Scientist: The target is an AraC-family transcriptional regulator from Erysipelotrichaceae, and the sequence may be only one domain of it.
Target sequence: MAVEIGQICKKSRILYSFELGKEDCLVISWYENLGIVTVDDKQISPDIKTTLILLGKHKIELNLNYVELEYCLIKGKKMSKVLQKDFYVLDSIAYKKVNYFFSSIYSSLTKYKTCDIFMNSSSVYRFYSDVIHMNIDKDNKKSLLVKKAVEYIEDHFKEDICLDDICESLGYSKYYVLHVFQEVMELSVHDFIVRRRLTEVKSLLLEDQLTIEEIAQNCGFKSV
Starting binder, our first working design: SIKIPLLDGGYVVVKAYIFGAIYKDDDDDDVRYYLVYLVFDENGDFLAIVDQEVDVDPDDDTVEVEENIKIDKNGKLYDVKVKVKKPLPKLN

The two are predicted to dock like this:
């Protein structure tokens, strides 16, 4: 099993199209949604902390503006057929497990200066196990709670968000919602709202069509 | 905008903007401020956009921040020190 890991950062624009080999697996993740990704002619709806897992032959088109992304290309016989599906879109709920995967591969590569094929294989198979269990866990109470909270924030982040309204719509106590959200996302609800607002600010700044004051008001901020 | 020379020659231009928000909690309002930096090369071509939270004395009229940011320019990585002084937005 050969593993290539990399980072694409801080480029003015990425317009890149490629085809993944039939025995390859690509794990690609980005933190901020400043562009469009298309897989097999299907546009992926952008979200904060999105991860794609592509197993086998796929056409990928990246039309990204000034994003930071991480990728891991996994090469090896039968790696494209280990999972039940050949295409996964992981949303922000999966961030903890995705971050653990990338951190494990980076740590292995930097600590020993050479690829540790056994440690990398272990990290890959652990990540695949996490992906399988995430599909089983999608319907559990904690995952559904966090998903609904994220949907509410996506619809209302530009406005004053009342945490009580989120909790009331979900039917849970404030302390339970905050605890479960932090457990699943490794971010507080408030930090998630801030990240979403700042992503919008950055997008509007790059479009350069609004004043700073207009951008601030559109994103729930004040500016000078 | 701020012009910052690079160690091996050339320079970057940085534009910085400050944003503030009040986050309401049951017991207290939480006031937070953020800087967003746009970084350009000598030709005006965009290189990077970066944000950070800043710790502010609420009695101050301005914020002054010194931050190291990492910039990829022509395939090389640079650590760029940015010093910014901005008036604080009024939140009330």
């Amino acid at each position: 099993m050969a593993v290539e890991i990399g980072q694409i950062c801080k480029k003015s624009r990425i317009l890149y199209s490629f085809e993944l080999g039939k025995e390859d697996c690509l794990v690609i993740s980005w933190y901020e949604n400043l562009g469009i990704v298309t897989v097999d002619d299907k546009q992926i709806s952008p979200d904060i902390k999105t991860t794609l897992i592509l197993l086998g032959k796929h056409k990928i088109e990246l039309n990204l503006n000034y994003v930071e992304l991480e990728y891991c290309l996994i090469k090896g016989k039968k790696m494209s057929k280990v999972l039940q599906k050949d295409f996964y879109v992981l949303d922000s709920i999966a961030y903890k497990k995705v971050n653990y995967f990338f951190s494990s591969i980076y740590s292995s590569l930097t600590k020993y200066k050479t690829c540790d094929i056994f440690m990398n294989s272990s990290s890959v198979y652990r990540f695949y196990s996490d992906v399988i269990h995430m599909n089983i866990d999608k319907d559990n109470k904690k995952s559904l709670l966090v998903k609904k909270a994220v949907e509410y924030i996506e619809d209302h982040f530009k406005e004053d968000i009342c945490l009580d309204d989120i909790c009331e719509s979900l039917g849970y106590s404030k302390y339970y919602v905050l605890h479960v959200f932090q457990e699943v996302m490794e971010l507080s609800v408030h930090d998630f709202i801030v990240r979403r607002r700042l992503t919008e600010v950055k997008s509007l700044l790059l479009e350069d069509q609004l004043t700073i004051e207009e951008i601030a008001q559109n994103c729930g901020f004040k500016s000078v | 905008s701020i012009k910052i020379p690079l160690l091996d020659g050339g320079y970057v231009v940085v534009k910085a903007y400050i944003f503030g928000a009040i986050y309401k909690d049951d017991d207290d309002d939480d006031v937070r401020y953020y800087l967003v930096y746009l970084v350009f090369d000598e030709n005006g071509d965009f290189l990077a956009i970066v944000d950070q939270e800043v710790d502010v004395d609420p009695d101050d009229d301005t914020v002054e921040v010194e931050e190291n940011i990492k910039i990829d320019k022509n395939g090389k990585l640079y650590d760029v020190k940015v010093k910014v002084k901005k008036p604080l937005p009024k939140l009330n």
The structures are predicted, and every effect on binding we discuss comes from a computed interface score, not from an experiment. What would you expect if phenylalanine 19 to aspartate and aspartate 26 to asparagine were applied to the binder together?

Colleague: Expect much weaker binding, by the prediction, so the working design stays as it is. Phe19, on the binder's second strand, sits among the target's Val201, Ile212, Ile215, Ala216, Phe221 and Ser223. Asp26, in the loop after it, pairs with the target's Lys174 but also lies near its Asp164. With both replacements the model no longer gives a trustworthy interface. A charge placed in that largely nonpolar pocket is a likely reason, though the pair can't be separated.

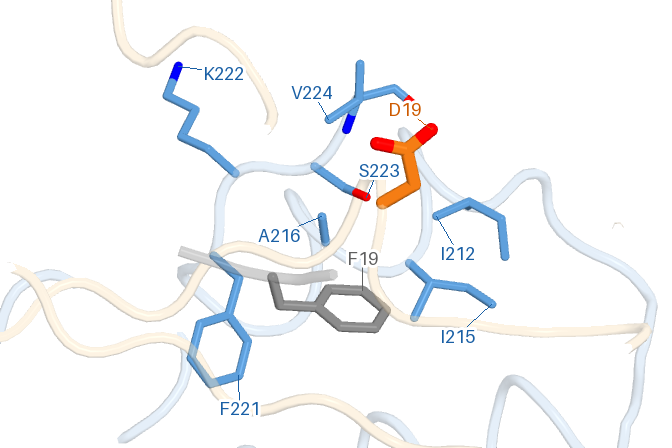
Phenylalanine 19 to aspartate, with the old side chain in gray, the new one in orange and target residues including Ile212, Ala216 and Phe221 in blue. The close-ups each come from a single predicted structure, whose polar contacts are dashed; the description keeps to bonds found in a majority of the models.

Scientist: Would leucine 88 to glutamine with lysine 90 to histidine, both in the binder's tail, be considered an affinity-maturing change?

Colleague: No, affinity is predicted to stay flat, and the working design is kept. Leu88 only grazes the target's Val224, and Gln88 grazes Ser223 as well. Lys90 has a glancing contact with the target's Lys222, which His90 doesn't hold. Contacts this slight probably leave little to win or lose.

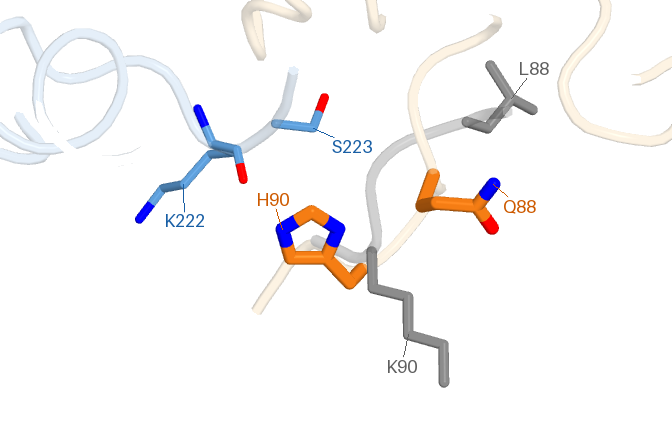
Leucine 88 to glutamine and lysine 90 to histidine, near the target's Lys222 and Ser223.

Scientist: Does tyrosine 23 to aspartate, paired with aspartate 72 to leucine, improve binding to the target?

Colleague: No, it's predicted to be roughly neutral, so neither replacement is carried forward. Tyr23, in the loop after strand 2, makes a faint contact with the target's Ile193; Asp23 sits against His190 instead. Residue 72, on strand 5, moves from the edge of Lys10 to the edge of Ile5. The binder also shifts: its Lys24 now pairs with the target's Asp160, while Ile18 loses a backbone hydrogen bond to Ser223. Those gains and losses may simply offset each other.

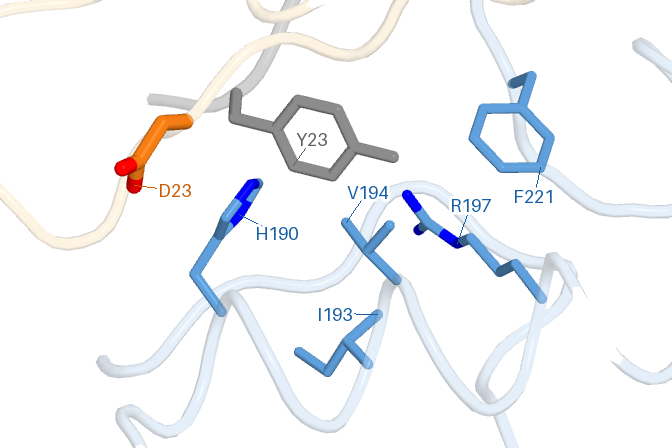
Tyrosine 23 to aspartate, with the target's His190, Ile193, Val194, Arg197 and Phe221.

Scientist: Compare the variant carrying leucine 47 to phenylalanine and leucine 88 to phenylalanine with the working design: which binds more tightly?

Colleague: Neither; they look equivalent in the prediction, and the working design stands. Leu47, on strand 4, brushes the target's Lys11. Phe47 reaches a little further, to Ser12 and Arg13, but just as lightly. Phe88 touches only Val224, as leucine does. Extra aromatic bulk probably adds little where it finds no firm contact.

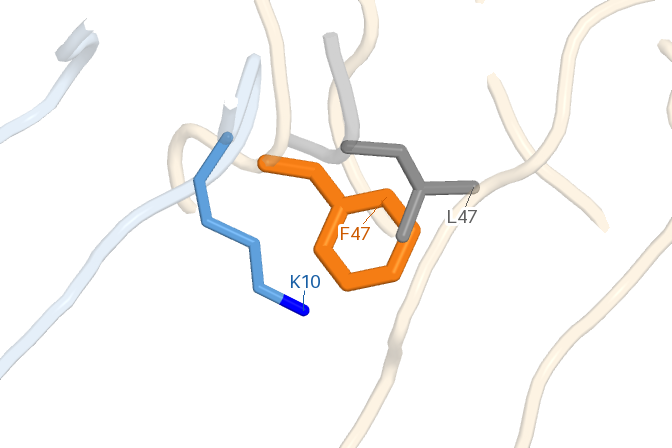
Leucine 47 to phenylalanine, beside the target's Lys10.

Scientist: What would you expect from isoleucine 18 to leucine on strand 2, together with leucine 47 to lysine on strand 4?

Colleague: Expect roughly unchanged binding, on the computed score; the working design stays. Ile18's backbone hydrogen bond to the target's Ser223 disappears, and Leu18 makes only light contacts with Lys222, Ser223 and Val224. Lys47 skims Ser12 and Arg13, where its positive charge has no obvious partner. Pro87 also loses its contact with Val224. The contacts don't explain why the score holds steady.

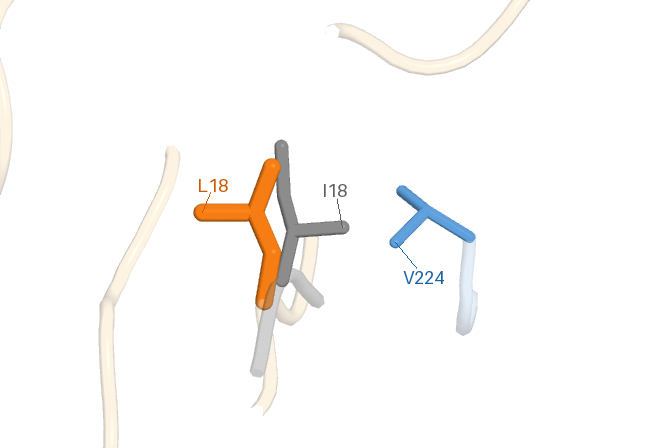
Isoleucine 18 to leucine, near the target's Val224.

Scientist: Would tyrosine 23 to asparagine plus lysine 81 to asparagine count as affinity-maturing?

Colleague: Yes, the prediction is that it matures affinity, so both replacements enter the working design. Tyr23 barely meets the target's Ile193, whereas Asn23 settles against His190. The pose shifts too: Phe19 gains Val224, Gly20 gains a backbone hydrogen bond with Ser223, and Ile22 gains Lys222. Residue 81, on strand 6, has no steady contact in either form. A small polar side chain may suit the spot beside His190, but the two replacements were never separated.

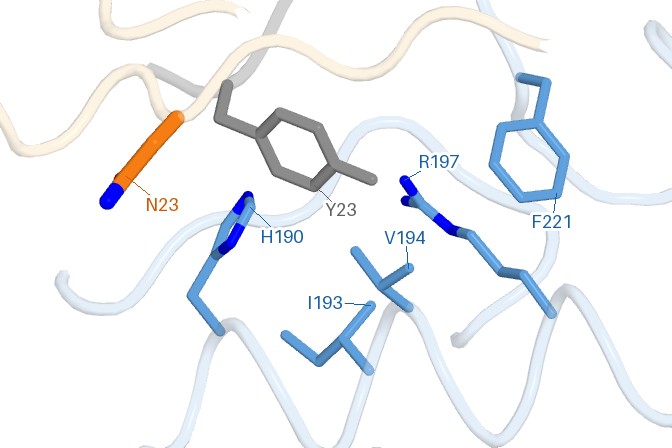
Tyrosine 23 to asparagine, with the target's His190, Ile193, Val194, Arg197 and Phe221.

Scientist: Starting from that updated design, does glutamate 64 to aspartate with lysine 86 to leucine improve binding?

Colleague: No, it's predicted to be roughly neutral, and the working design doesn't change. Residue 64 on strand 5 and residue 86 on strand 6 have no steady target contact before or after. Gly20 does lose its backbone hydrogen bond with Ser223. Changes this far from the target most likely have little direct say in binding.

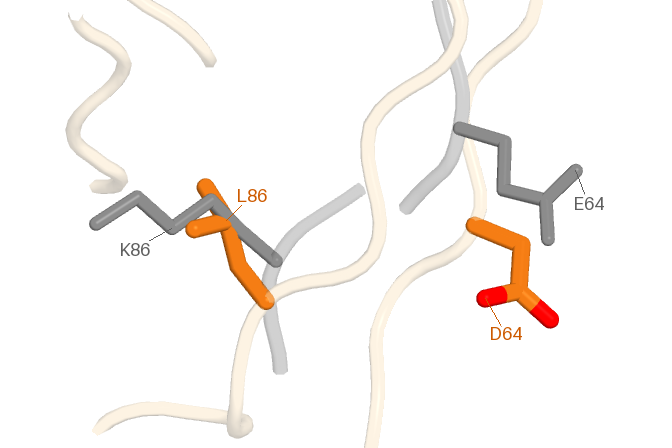
Glutamate 64 to aspartate and lysine 86 to leucine, with no target residue close enough to be drawn.

Scientist: Compare the variant with aspartate 30 to proline and valine 31 to tyrosine against the working design: which binds the target more tightly?

Colleague: The variant does, according to the prediction, and both replacements are carried forward. Yet neither position, at the loop's end and the start of strand 3, touches the target in either form. The changes appear nearby: the binder's Lys24 packs against Cys162 and no longer sits near the like-charged Lys222, while Tyr34 meets Phe221. Arg32 gives up its salt bridge with Asp191. Any benefit is therefore probably indirect, and the contacts don't say which replacement matters.

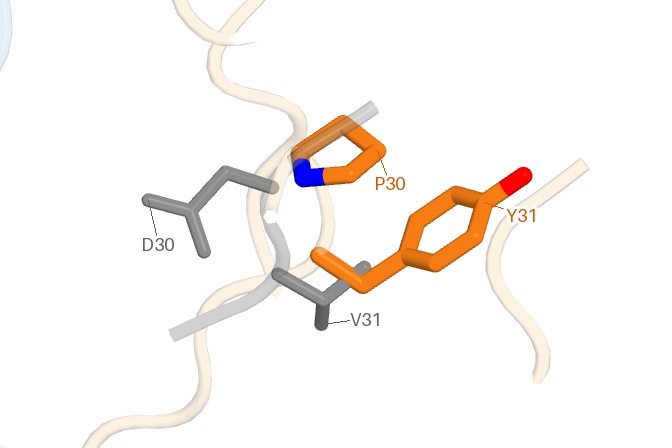
Aspartate 30 to proline and valine 31 to tyrosine, with no target residue close enough to be drawn.

Scientist: On this newer working design, what would you expect from valine 36 to threonine and isoleucine 71 to glutamine?

Colleague: Expect much weaker binding, by the prediction; the working design is retained. Val36, on strand 3, lies lightly against the target's Leu198, Val201, Lys202 and Leu205. Thr36 keeps only Leu198 and Leu205. On strand 5, Gln71 loses Ile71's faint touch on Lys11, and Ile49 no longer reaches Leu206. A polar group at position 36 is probably a poor match for those nonpolar neighbors, although position 71 could contribute.

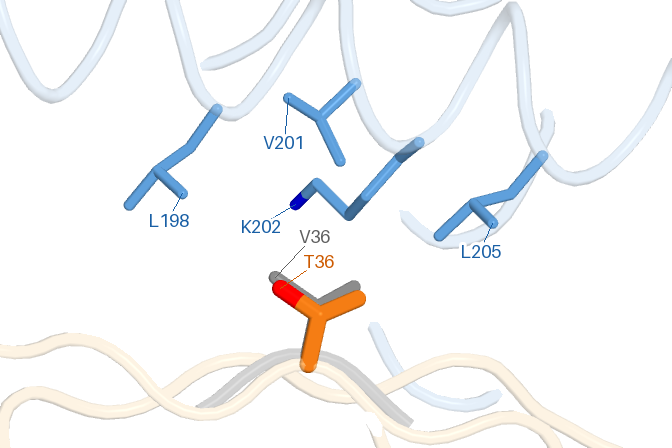
Valine 36 to threonine, facing the target's Leu198, Val201, Lys202 and Leu205.

Scientist: Would isoleucine 71 to aspartate, with leucine 88 to isoleucine, be an affinity-maturing change?

Colleague: No, it's predicted to erode affinity, so the working design stays put. Ile71 grazes the target's Lys11, but Asp71 makes no steady contact, despite carrying the opposite charge. Ile88 touches Val224 as lightly as leucine did. Elsewhere, Phe46 gains Lys11 and Tyr34 loses Phe221. That lost aromatic contact may be part of the cost, but the pair leaves the cause open.

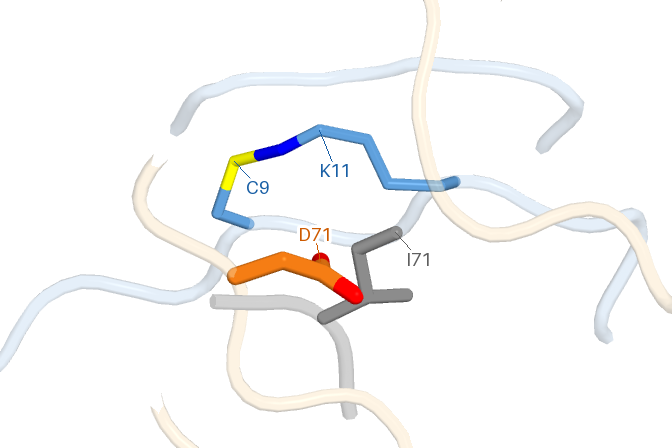
Isoleucine 71 to aspartate, near the target's Cys9 and Lys11.

Scientist: Does valine 54 to alanine, combined with glutamate 67 to lysine, improve binding to the target?

Colleague: No, the prediction is that it makes binding worse, and the working design is unchanged. Glu67, on strand 5, forms a salt bridge with the target's Lys11. Lys67 can't, since both side chains are now positive. Residue 54 sits in a loop away from the target in both forms. Losing that charge pair is a plausible reason, though Tyr34 also loses Phe221 and Ile49 loses Leu206.

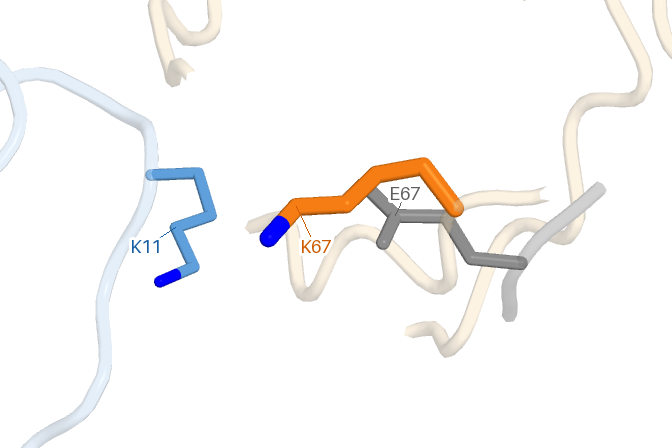
Glutamate 67 to lysine, beside the target's Lys11.

Scientist: Take tyrosine 17 to histidine on strand 2 and aspartate 72 to leucine on strand 5. Which binds more tightly, that variant or the working design?

Colleague: The working design does, in the prediction, so it's kept. His17 still rests on the target's Leu205 and Ile212, as Tyr17 does, but it's a smaller, more polar ring and may cover them less well. Asp72's light contacts with Ser12 and Arg13 vanish with leucine. Ile49 also loses Leu206. The two replacements share the result.

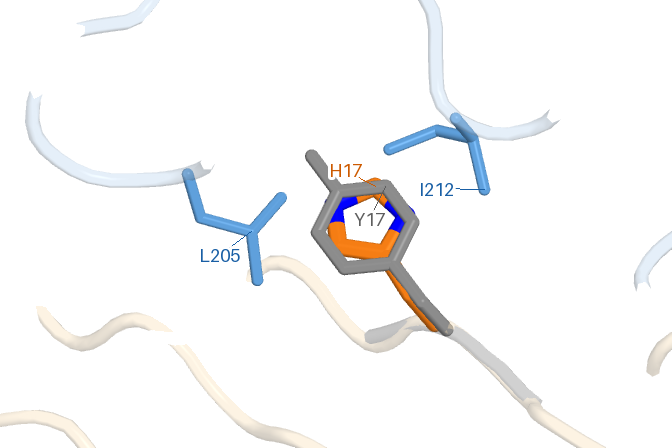
Tyrosine 17 to histidine, with the target's Leu205 and Ile212.

Scientist: What would you expect if proline 87 to isoleucine and lysine 90 to serine were applied near the binder's end?

Colleague: Expect weaker binding, the prediction says; the working design remains. Ile87 still packs against the target's Val224, Ser90 still grazes Lys222, and Phe46 even gains Ser12. The contacts don't account for the drop.

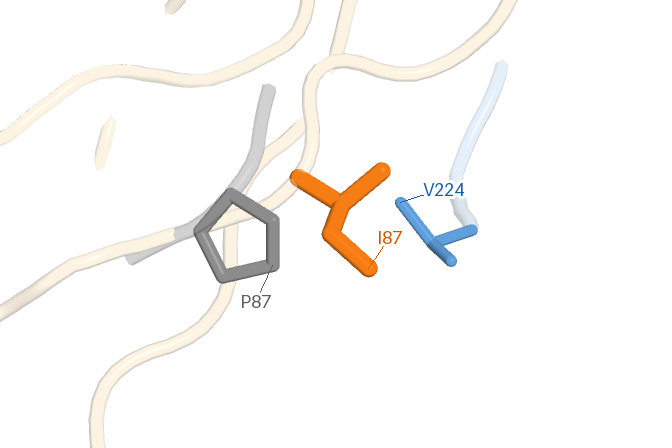
Proline 87 to isoleucine, against the target's Val224.

Scientist: Would phenylalanine 19 to tyrosine, alongside aspartate 25 to isoleucine, be considered affinity-maturing?

Colleague: No, it's predicted to erode affinity badly, and the working design holds. Tyr19 stays in the pocket with Val201, Ala216, Phe221 and Ser223, trading Ile212 for Ile215. Asp25, in the loop after strand 2, has a salt bridge with the target's Lys174, and its side chain hydrogen-bonds to Leu163's backbone. Ile25 gives up both, taking nonpolar contacts with Cys162, Leu163, Val189 and Ile193, and touching His190. The lost charge pair is a likely contributor, but the added hydroxyl at 19 could be another.

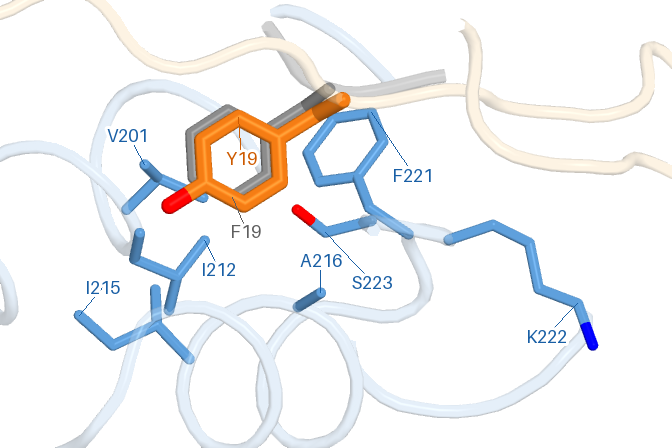
Phenylalanine 19 to tyrosine, among the target's Val201, Ile212, Ile215, Ala216 and Phe221.

Scientist: Does lysine 24 to arginine, with proline 87 to serine, improve binding?

Colleague: No, it's roughly neutral in the prediction, so the working design stays. Lys24 pairs with the target's Asp160 and packs on Cys162. Arg24 keeps both, adds a salt bridge with Asp165 and hydrogen-bonds to Asp160's backbone. Ser87 still meets Val224. Against those gains, Asp25 loses its packing on Leu163 and Ile49 loses Leu206. Keeping the positive charge at 24 probably preserves what matters there.

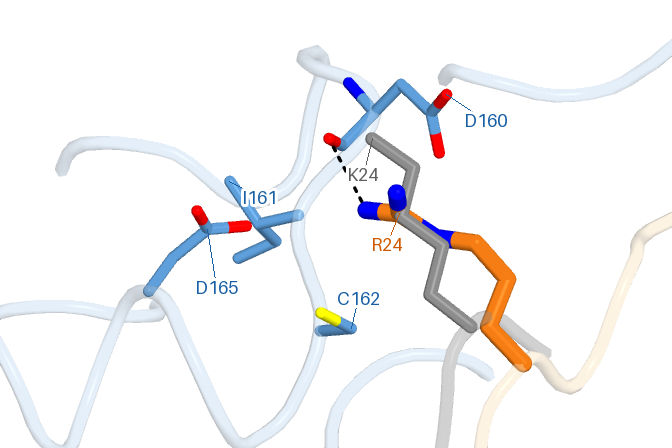
Lysine 24 to arginine, near the target's Asp160, Ile161, Cys162 and Asp165.

Scientist: Compare the variant with glycine 20 to proline and asparagine 23 to tyrosine with the working design: which is the tighter binder?

Colleague: The working design, by the prediction, and it's kept. Pro20, on strand 2, retains the backbone hydrogen bond with the target's Lys222 and packs on it too. Tyr23 covers His190 and adds Val194. But Lys24 loses Cys162, and Asp25 loses its hydrogen bond to Leu163's backbone. The disturbed loop contacts may explain the decline; neither replacement can be singled out.

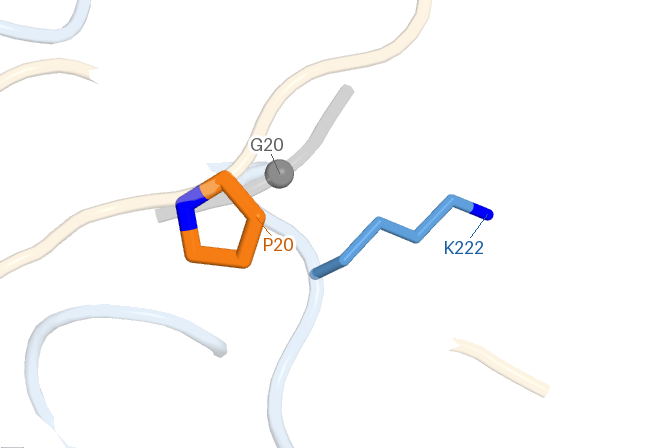
Glycine 20 to proline, beside the target's Lys222.

Scientist: What would you expect from valine 36 to asparagine together with isoleucine 69 to tyrosine?

Colleague: Expect much weaker binding, on the computed score, so the working design stands. Val36 faces the target's Leu198, Val201, Lys202 and Leu205, while Ile69, on strand 5, only skims Lys11. With both replaced, the predicted interface is too uncertain to read contacts from. Asparagine's polar side chain is probably a poor fit among those leucines and valine, but tyrosine 69 may also matter.

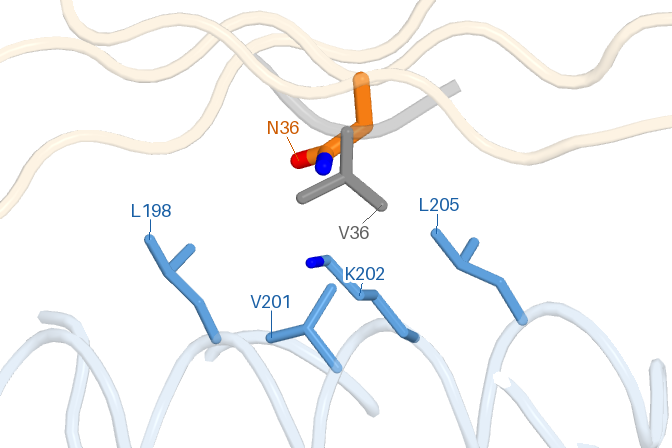
Valine 36 to asparagine, facing the target's Leu198, Val201, Lys202 and Leu205.

Scientist: And would asparagine 23 to serine with leucine 47 to glutamine mature affinity?

Colleague: No, it's predicted to erode affinity severely, and the working design is unchanged. Ser23 still packs on the target's His190 and adds a hydrogen bond to it. Residue 47 gains a backbone hydrogen bond with Arg13. However, Ile49 loses both Leu205 and Leu206. That lost nonpolar contact may contribute, but it hardly seems enough to explain so large a fall.

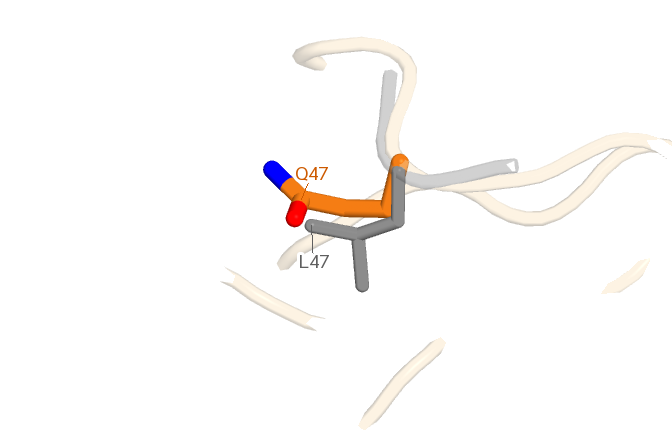
Leucine 47 to glutamine, with no target residue close enough to be drawn.

Scientist: So which design finishes as the overall best?

Colleague: The one carrying tyrosine 23 to asparagine, lysine 81 to asparagine, aspartate 30 to proline and valine 31 to tyrosine. It's predicted to bind far better than the starting design, with a confidently modelled interface.
Final binder sequence: SIKIPLLDGGYVVVKAYIFGAINKDDDDDPYRYYLVYLVFDENGDFLAIVDQEVDVDPDDDTVEVEENIKIDKNGKLYDVNVKVKKPLPKLN

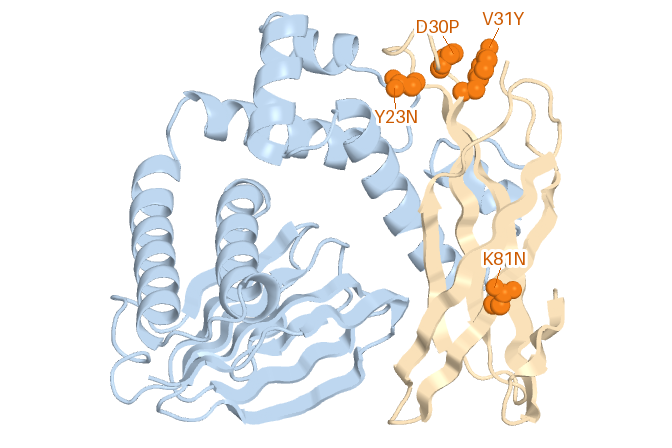
The whole final complex, with the target in pale blue, the binder in pale orange and the side chains that differ from the start as orange spheres.

Scientist: What does this target want from a binder?

Colleague: The predictions favor a nonpolar center framed by matched charges. At the center, Phe19 fills the pocket around Val201, Ile212, Ala216 and Phe221; both designs that replaced it, with aspartate or tyrosine, fell far behind, though each carried a second replacement. Val36 should stay nonpolar, since threonine and asparagine both came with large losses. Tyr17 looks better than histidine over Leu205 and Ile212. Tyr34, Leu38 and Ile49 add nonpolar contacts with the same helices, but were never replaced themselves.

Around that center, the target's lysines call for acids: Asp25 for Lys174, Asp51 for Lys202 and Glu67 for Lys11. Asp160 calls for a positive residue at 24, where lysine and arginine look equally good. Avoid reversing the charge at 67 or giving up the acid at 25, though both lessons come from paired replacements.

Beside His190, asparagine 23 belongs to the best design, but contact with that histidine isn't enough: the aspartate design was flat, and the serine and tyrosine designs were worse. The tail is more forgiving, with several replacements at 87, 88 and 90 scoring flat, yet isoleucine 87 with serine 90 did not. And the gain that came with proline 30 and tyrosine 31 suggests that residues off the interface can still matter, for reasons the contacts don't reveal.